# Side-chain swaps in a minibinder against archaeal thioredoxin

The target is a thioredoxin from Archaea.

Target sequence: MPDLFADAENWVEVDKENYEHEVIEADKPVMLEFWGKKCKKCEDATPMIQRLAKEYLGQLKFCHWECPCLYAVKKLGVRNLPTLYFYANGERISKLSEKDQINEEAVKRELDSLLKQYS

Starting binder sequence: SSREIVEQAMRALASAERMYLRLVQRILARAIELLQQGMEEAVRQQLQAALERAYQRYVSRVEYILRRAQEELAQ

Predicted starting complex, target first:
């Protein structure tokens, strides 16, 4: 029987305190979403991101960082919400920002590219 | 300073606890969803292990936080 709880677990909360452990030191590629409670575009993107987290279960770690957060702005260069960063082996490989069209096709292209670079 | 190291560990522990409880809530919400679909056997077979994995993630994070704090205090 497949693990019917794994998609609930492939949604990992991140903040300043666990970012290095959960993202930089991860043993698989990471998609890190910066989002906010007052962000309509973030709310609109959530169902698509949840579908992708289920589709890529076991292959990628899906992390989510609630903003506002001064560290994300000053140290990680986050300017707009939502912003998606894609990490492999502790390094940010690519990004999609609010100014890009963040849709399922665009995000899936980045995830597939990330998996090819990781392997 | 030593005080800053301890205070950072305290904040990190509080955050880890909140994240653990929210994960438990997501797992339980998923279980309710599955029960509403009539999947009682799947819930019985898998829920305990899912909750245990959530707990082990939290324990691993706590251990990391405390180890880092002790290493920093020793410097």
């Amino acid at each position: 029987m497949p693990d019917l709880f794994a998609d609930a677990e492939n949604w990992v909360e991140v903040d300043k305190e666990n970012y290095e452990h959960e993202v930089i030191e991860a043993d698989k590629p990471v998609m890190l979403e910066f989002w906010g409670k007052k962000c309509k575009k973030c709310e609109d993107a959530t169902p698509m991101i949840q579908r992708l987290a289920k589709e890529y279960l076991g292959q990628l770690k899906f992390c989510h960082w609630e903003c506002p957060c001064l560290y994300a702005v000053k140290k990680l260069g986050v300017r707009n919400l939502p912003t998606l960063y894609f990490y492999a082996n502790g390094e940010r490989i690519s990004k999609l920002s609010e100014k890009d069209q963040i849709n399922e096709e665009a995000v899936k292209r980045e995830l597939d590219s990330l998996l090819k670079q990781y392997s | 300073s030593s005080r800053e190291i301890v205070e950072q560990a305290m904040r990190a522990l509080a955050s880890a606890e909140r994240m653990y409880l929210r994960l438990v809530q997501r797992i339980l919400a998923r279980a309710i969803e599955l029960l509403q679909q009539g999947m009682e056997e799947a819930v019985r077979q898998q829920l305990q292990a899912a909750l245990e994995r959530a707990y082990q993630r939290y324990v691993s994070r706590v251990e990391y936080i405390l180890r880092r704090a002790q290493e920093e205090l020793a410097q």

All structures and outcomes are computed rather than measured, with each effect obtained by comparing predicted interfaces.

## Contacts at target F5 and E17

With L47A on the binder, predicted affinity roughly matches that of the starting design. Leucine and alanine both rest against target F5 from helix 2, so the longer side chain appears dispensable. The starting design is kept.

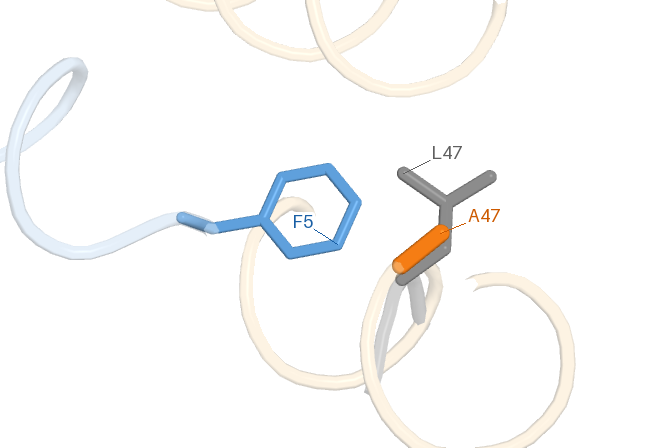
Binder swap L47A beside target F5, with the old side chain in gray, the new one in orange and target residues in blue. Only one of the repeated predictions is pictured each time, with dashes for its possible hydrogen bonds; some don't hold up in repeat predictions, and the text doesn't count them.

Variant A12M+M19A+R61Y+E63R gives a predicted loss of affinity and is set aside. Binder M12 reaches target E17, but A19 gives up the methionine's packing against target E13, V14, D15 and N18. Binder Y61 lies against target N18 and H21 without the arginine's hydrogen bond to the E17 backbone, and position 63 makes no stable contact. Lost packing at position 19 is a plausible cause, though it is not isolated.

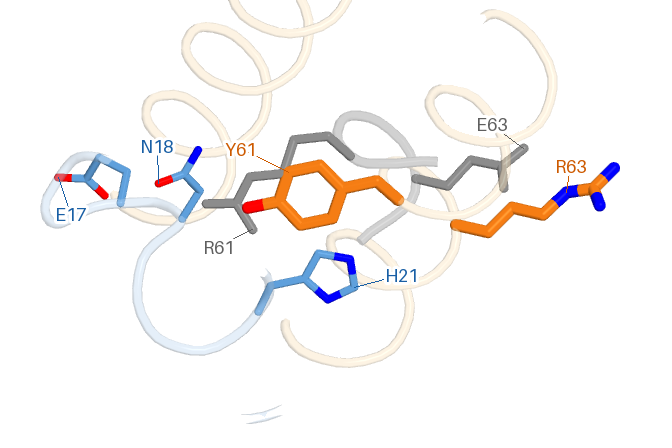
Binder swaps R61Y+E63R with target E17, N18 and H21.

Here A12M alone raises predicted binding, and the variant becomes the best design so far. Both residues only graze target E17, so the local contacts do not explain the gain, although binder R26 acquires a salt bridge to target E13. The result suggests that the previous loss came from the other swaps.

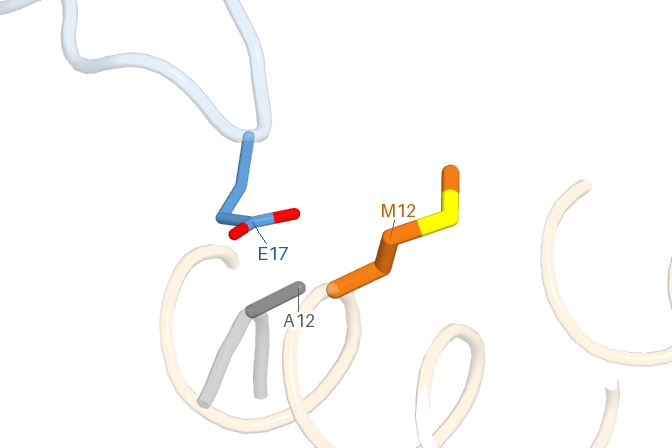
Binder swap A12M beside target E17.

## The target's N-terminal loop and the E13–N18 stretch

With R30Y+Q46M, affinity will probably fall sharply, and the variant is dropped. Binder R30 and Q46 both hydrogen-bond to the backbone of target L4 and pack against F5, while Q46 also bonds to the P2 backbone. The variant has no reliable modelled placement, so its contacts are unknown. Methionine cannot reproduce an amide's hydrogen bonds, which may contribute.

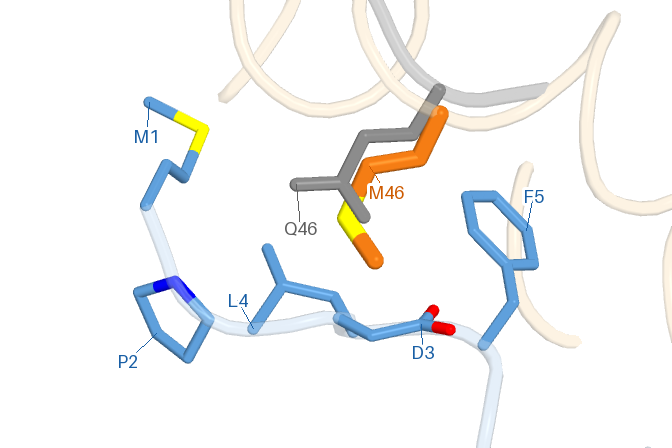
Binder swap Q46M, overlaid on the earlier design's pose, with target M1, P2, D3, L4 and F5.

The M19F+M39R+E40R+R61W variant is predicted to gain affinity, and all four swaps are carried forward. Binder F19 adds target V14 to the methionine's contacts with E13 and D15. Binder W61 gives up a hydrogen bond to the target E17 backbone but covers N18 as well as H21. Binder R39 and R40 make no lasting contact, though they add positive charge opposite an acidic site. Broad rings may suit these surfaces, but no single swap can be credited.

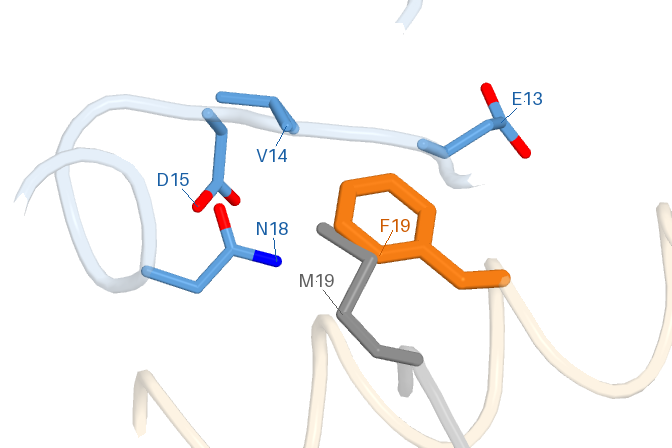
Binder swap M19F with target E13, V14, D15 and N18.

For R18V+F19T+R26E+R30H, the prediction is much weaker binding, and the swaps are discarded. No trustworthy pose emerges. The variant removes three helix 1 arginines, including R26 against target W11, and the ring over target E13, V14 and D15. Less packing and less favorable charge could both matter.

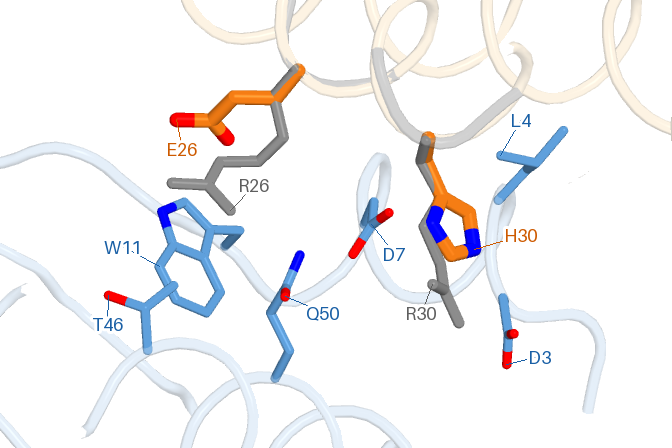
Binder swaps R30H+R26E, overlaid on the earlier design's pose, with target D3, L4, D7 and W11.

With F19Y on the binder, predicted affinity drops far below that of the best design so far. Tyrosine keeps the packing against target E13, V14 and D15 and even adds a hydrogen bond to D15, so the contacts do not account for the loss. The hydroxyl may be costly to accommodate, and F19 stays.

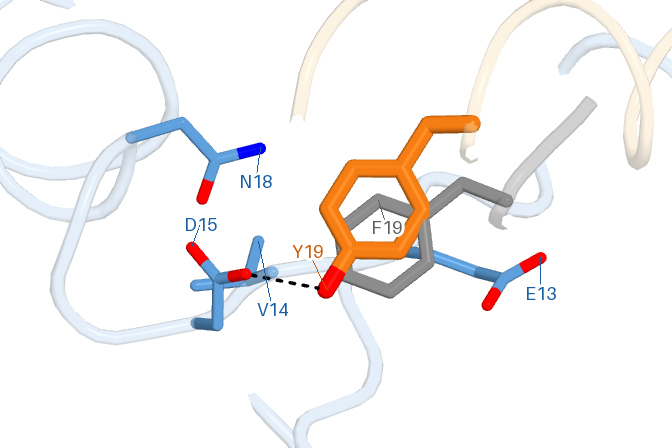
Binder swap F19Y with target E13, V14, D15 and N18.

Variant Q46F gives a large predicted loss and is not kept. Phenylalanine packs against target L4 and F5 but cannot make the glutamine's hydrogen bond to the L4 backbone. This single swap suggests that the loop's exposed backbone needs a polar partner more than additional hydrophobic contact.

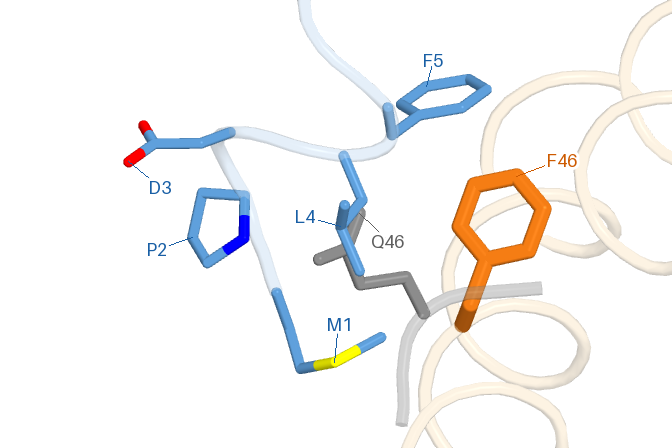
Binder swap Q46F with target M1, P2, D3, L4 and F5.

## Helix 1 along the acidic face

Here S15K+R26Y+I27Y+A31Y lowers predicted binding greatly, and the variant is rejected. Before the swaps, binder S15 hydrogen-bonds to target D15, R26 lies against target W11, I27 brushes target A8, and A31 has no consistent contact. The variant cannot be placed with confidence. Three tyrosines close together may crowd this face of the helix.

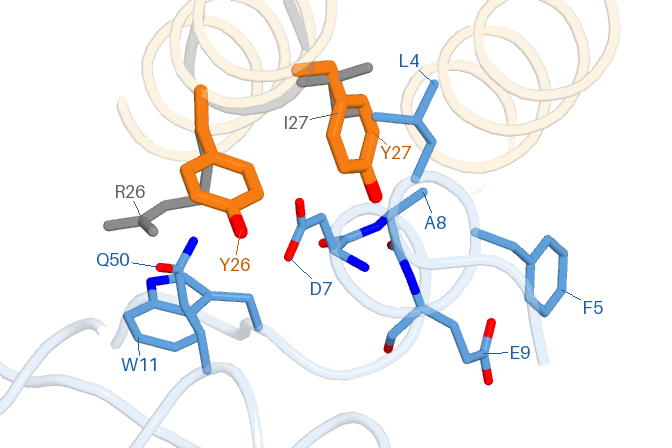
Binder swaps I27Y+R26Y, overlaid on the earlier design's pose, with target L4, F5, D7, A8, E9 and W11.

With R18K+R22Q+R26A+A31F, affinity will probably decrease steeply, so none of the swaps is retained. Binder Q22 loses the arginine's salt bridge to target E13, A26 no longer reaches target W11, and K18 loses a marginal contact with target D15. Binder F31 gains packing on target F5, which apparently does not compensate.

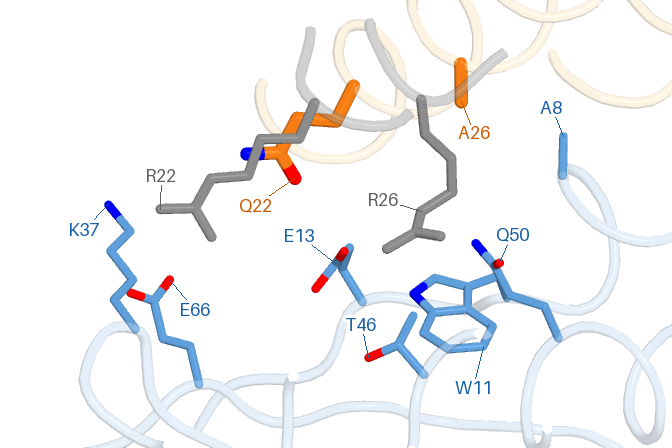
Binder swaps R26A+R22Q with nearby target residues, including A8, W11 and E13.

The R11L+R26M+R30D+R53V variant is expected to lose affinity and is set aside. Binder L11 and V53 forfeit salt bridges to target E17 and E9, respectively, with V53 touching target A8 instead. Binder M26 preserves packing on target W11 and adds D7. Binder D30 touches target P2 but puts a negative charge near D7. Together, these changes suggest a poorer electrostatic match.

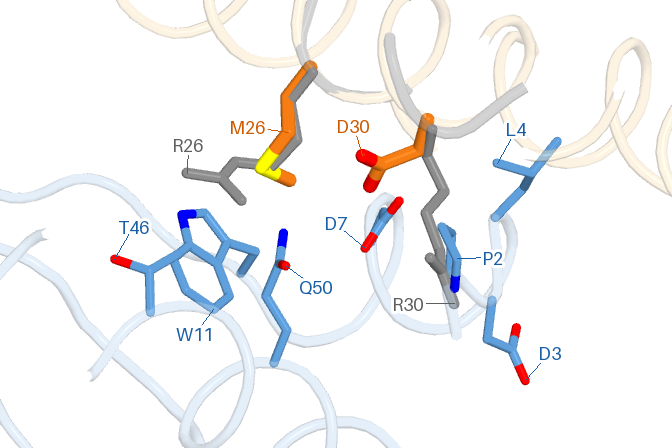
Binder swaps R30D+R26M with target P2, D3, L4, D7 and W11.

For R11A+S15Y, the prediction is far weaker binding, and the best design so far stands. The swaps remove the binder arginine that pairs with target E17 and the serine that hydrogen-bonds to target D15. No dependable pose is found. Alanine cannot form the salt bridge, and tyrosine may be too large for the serine's place.

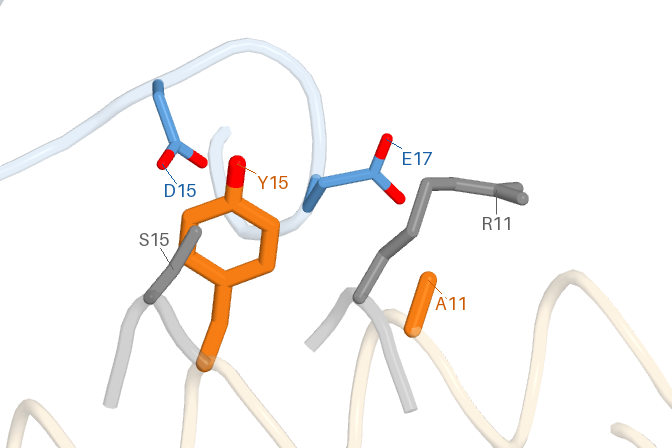
Binder swaps S15Y+R11A with target D15 and E17.

## Late helix 2 and the E17 edge

With R57D+Y64R on the binder, predicted affinity falls far below that of the best design so far, which is retained. Binder R57 only skims target E9 and V12, and Y64 has no stable contact, yet the variant's placement becomes uncertain. Those sparse contacts explain little, although an aspartate near target E9 could be repelled.

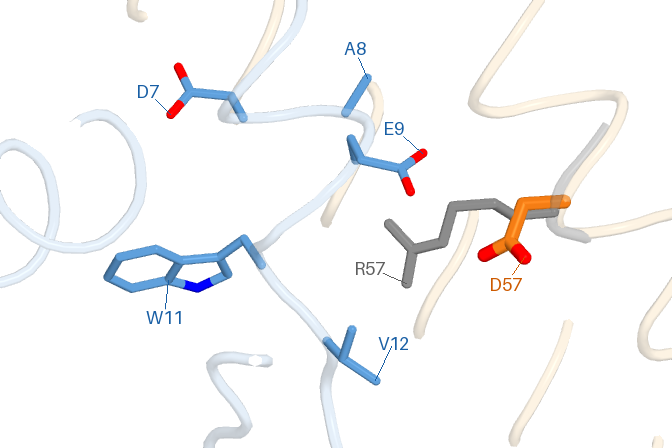
Binder swap R57D, overlaid on the earlier design's pose, with target D7, A8, E9, W11 and V12.

Variant M12K+Y64E gives a predicted gain and becomes the best design so far. Where methionine simply packs against target E17, binder K12 forms both a salt bridge and a hydrogen bond to its backbone. Binder R57 also regains a hydrogen bond to the target E9 backbone. Position 64 makes no consistent contact before or after, so lysine is the likelier contributor, though it is not tested alone.

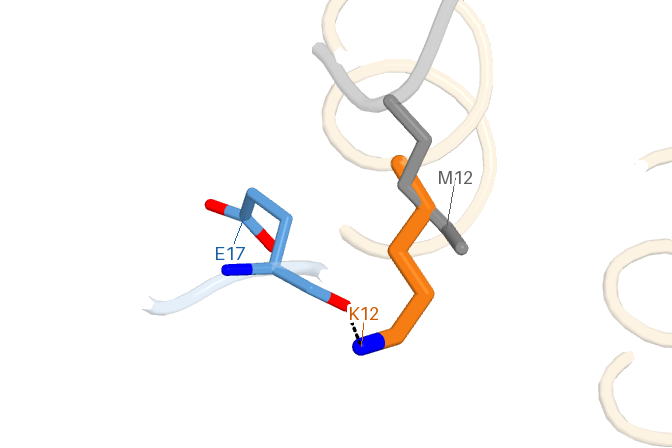
Binder swap M12K beside target E17.

## Packing around F5 and across both helices

Here I27A lowers predicted binding and is not adopted. Isoleucine packs against target F5, whereas alanine only grazes F5 and A8. Neighboring binder R26 also loses its hydrogen bond to the target A8 backbone and its packing on W11. The isoleucine therefore seems to support both the F5 contact and its neighbor's position.

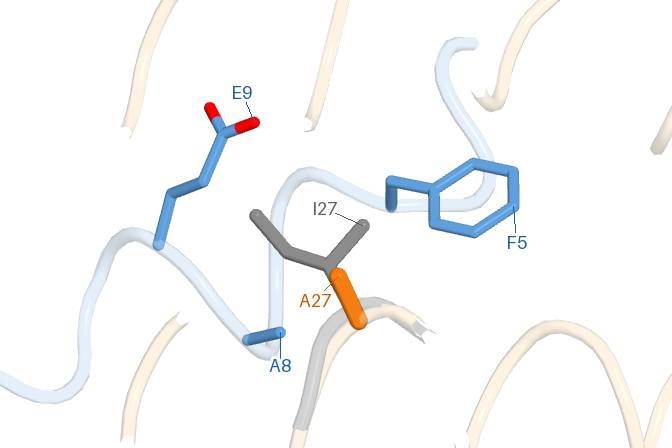
Binder swap I27A with target F5, A8 and E9.

With K12R+L23Q+Q46L+L47V, affinity will probably drop substantially, and the variant is discarded. Binder R12 touches target E17 without either of the lysine's polar bonds. Binder L46 packs against target M1, L4 and F5 but loses the backbone hydrogen bonds to P2 and L4, echoing Q46F. Binder Q23 remains peripheral and V47 still meets target F5, so the lost polar bonds are the more likely cause.

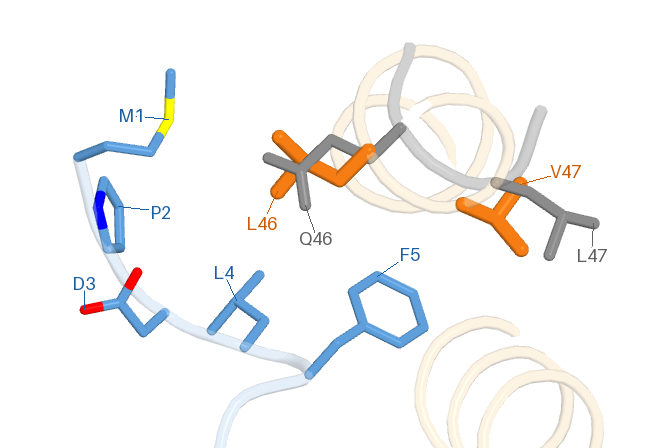
Binder swaps Q46L+L47V with target M1, P2, D3, L4 and F5.

The K12A+F19M+R40E+W61R variant, which restores four starting residues, is predicted to lose much affinity and is not kept. Binder A12 loses both bonds to target E17. Binder M19 and R61 lack the rings' contacts with target N18, although R61 hydrogen-bonds to target H21, and position 40 stays out of contact. Binder I27 and R30 also lose their packing on target F5, suggesting that the disturbance spreads along the interface.

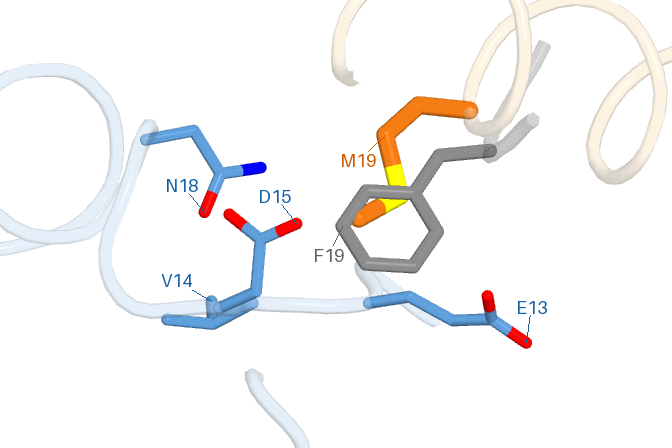
Binder swap F19M with target E13, V14, D15 and N18.

## The final interface

The best design overall carries A12K+M19F+M39R+E40R+R61W+Y64E relative to the start. Its predicted binding is far stronger, and its interface is modelled with confidence.

Final binder sequence: SSREIVEQAMRKLASAERFYLRLVQRILARAIELLQQGRREAVRQQLQAALERAYQRYVSWVEEILRRAQEELAQ

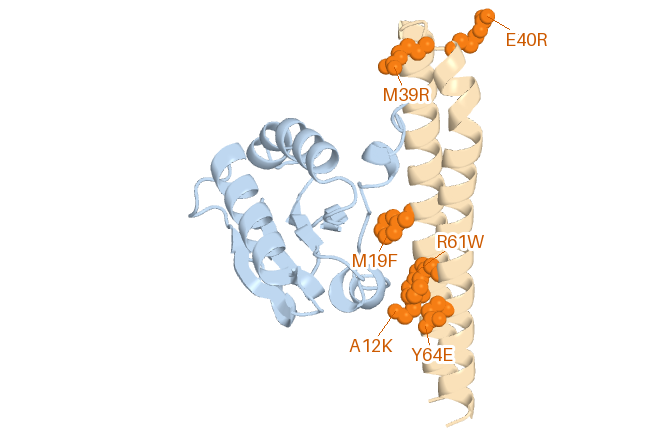
The final complex, with the target in pale blue, the binder in pale orange and side chains that differ from the start as orange spheres.

The predictions favor hydrophobic packing around target F5, supplied by binder I27, A31, L34, L47 and A50. Position 27 prefers isoleucine to alanine, while position 47 tolerates alanine. Beside this cluster, binder Q46 and R30 hydrogen-bond to the target's N-terminal backbone, and every variant with a hydrophobic residue at position 46 fares much worse.

Along the acidic face, the predictions favor positive side chains: binder R11 and K12 at target E17, R18 at D15, R22 and R26 at E13, R53 at D3 and E9, and R68 at E25. The small binder S15 adds a hydrogen bond to target D15. Aromatic rings provide further packing, with binder F19 over target E13, V14, D15 and N18, and binder W61 against target N18 and H21.

The predictions disfavor tyrosine at binder position 19 and, on the evidence of combined swaps, stripping interface arginines, placing acids at positions 26, 30 or 57, or putting long or bulky residues at position 15. Extra contact alone does not ensure better predicted binding, especially when it costs a backbone hydrogen bond or a salt bridge.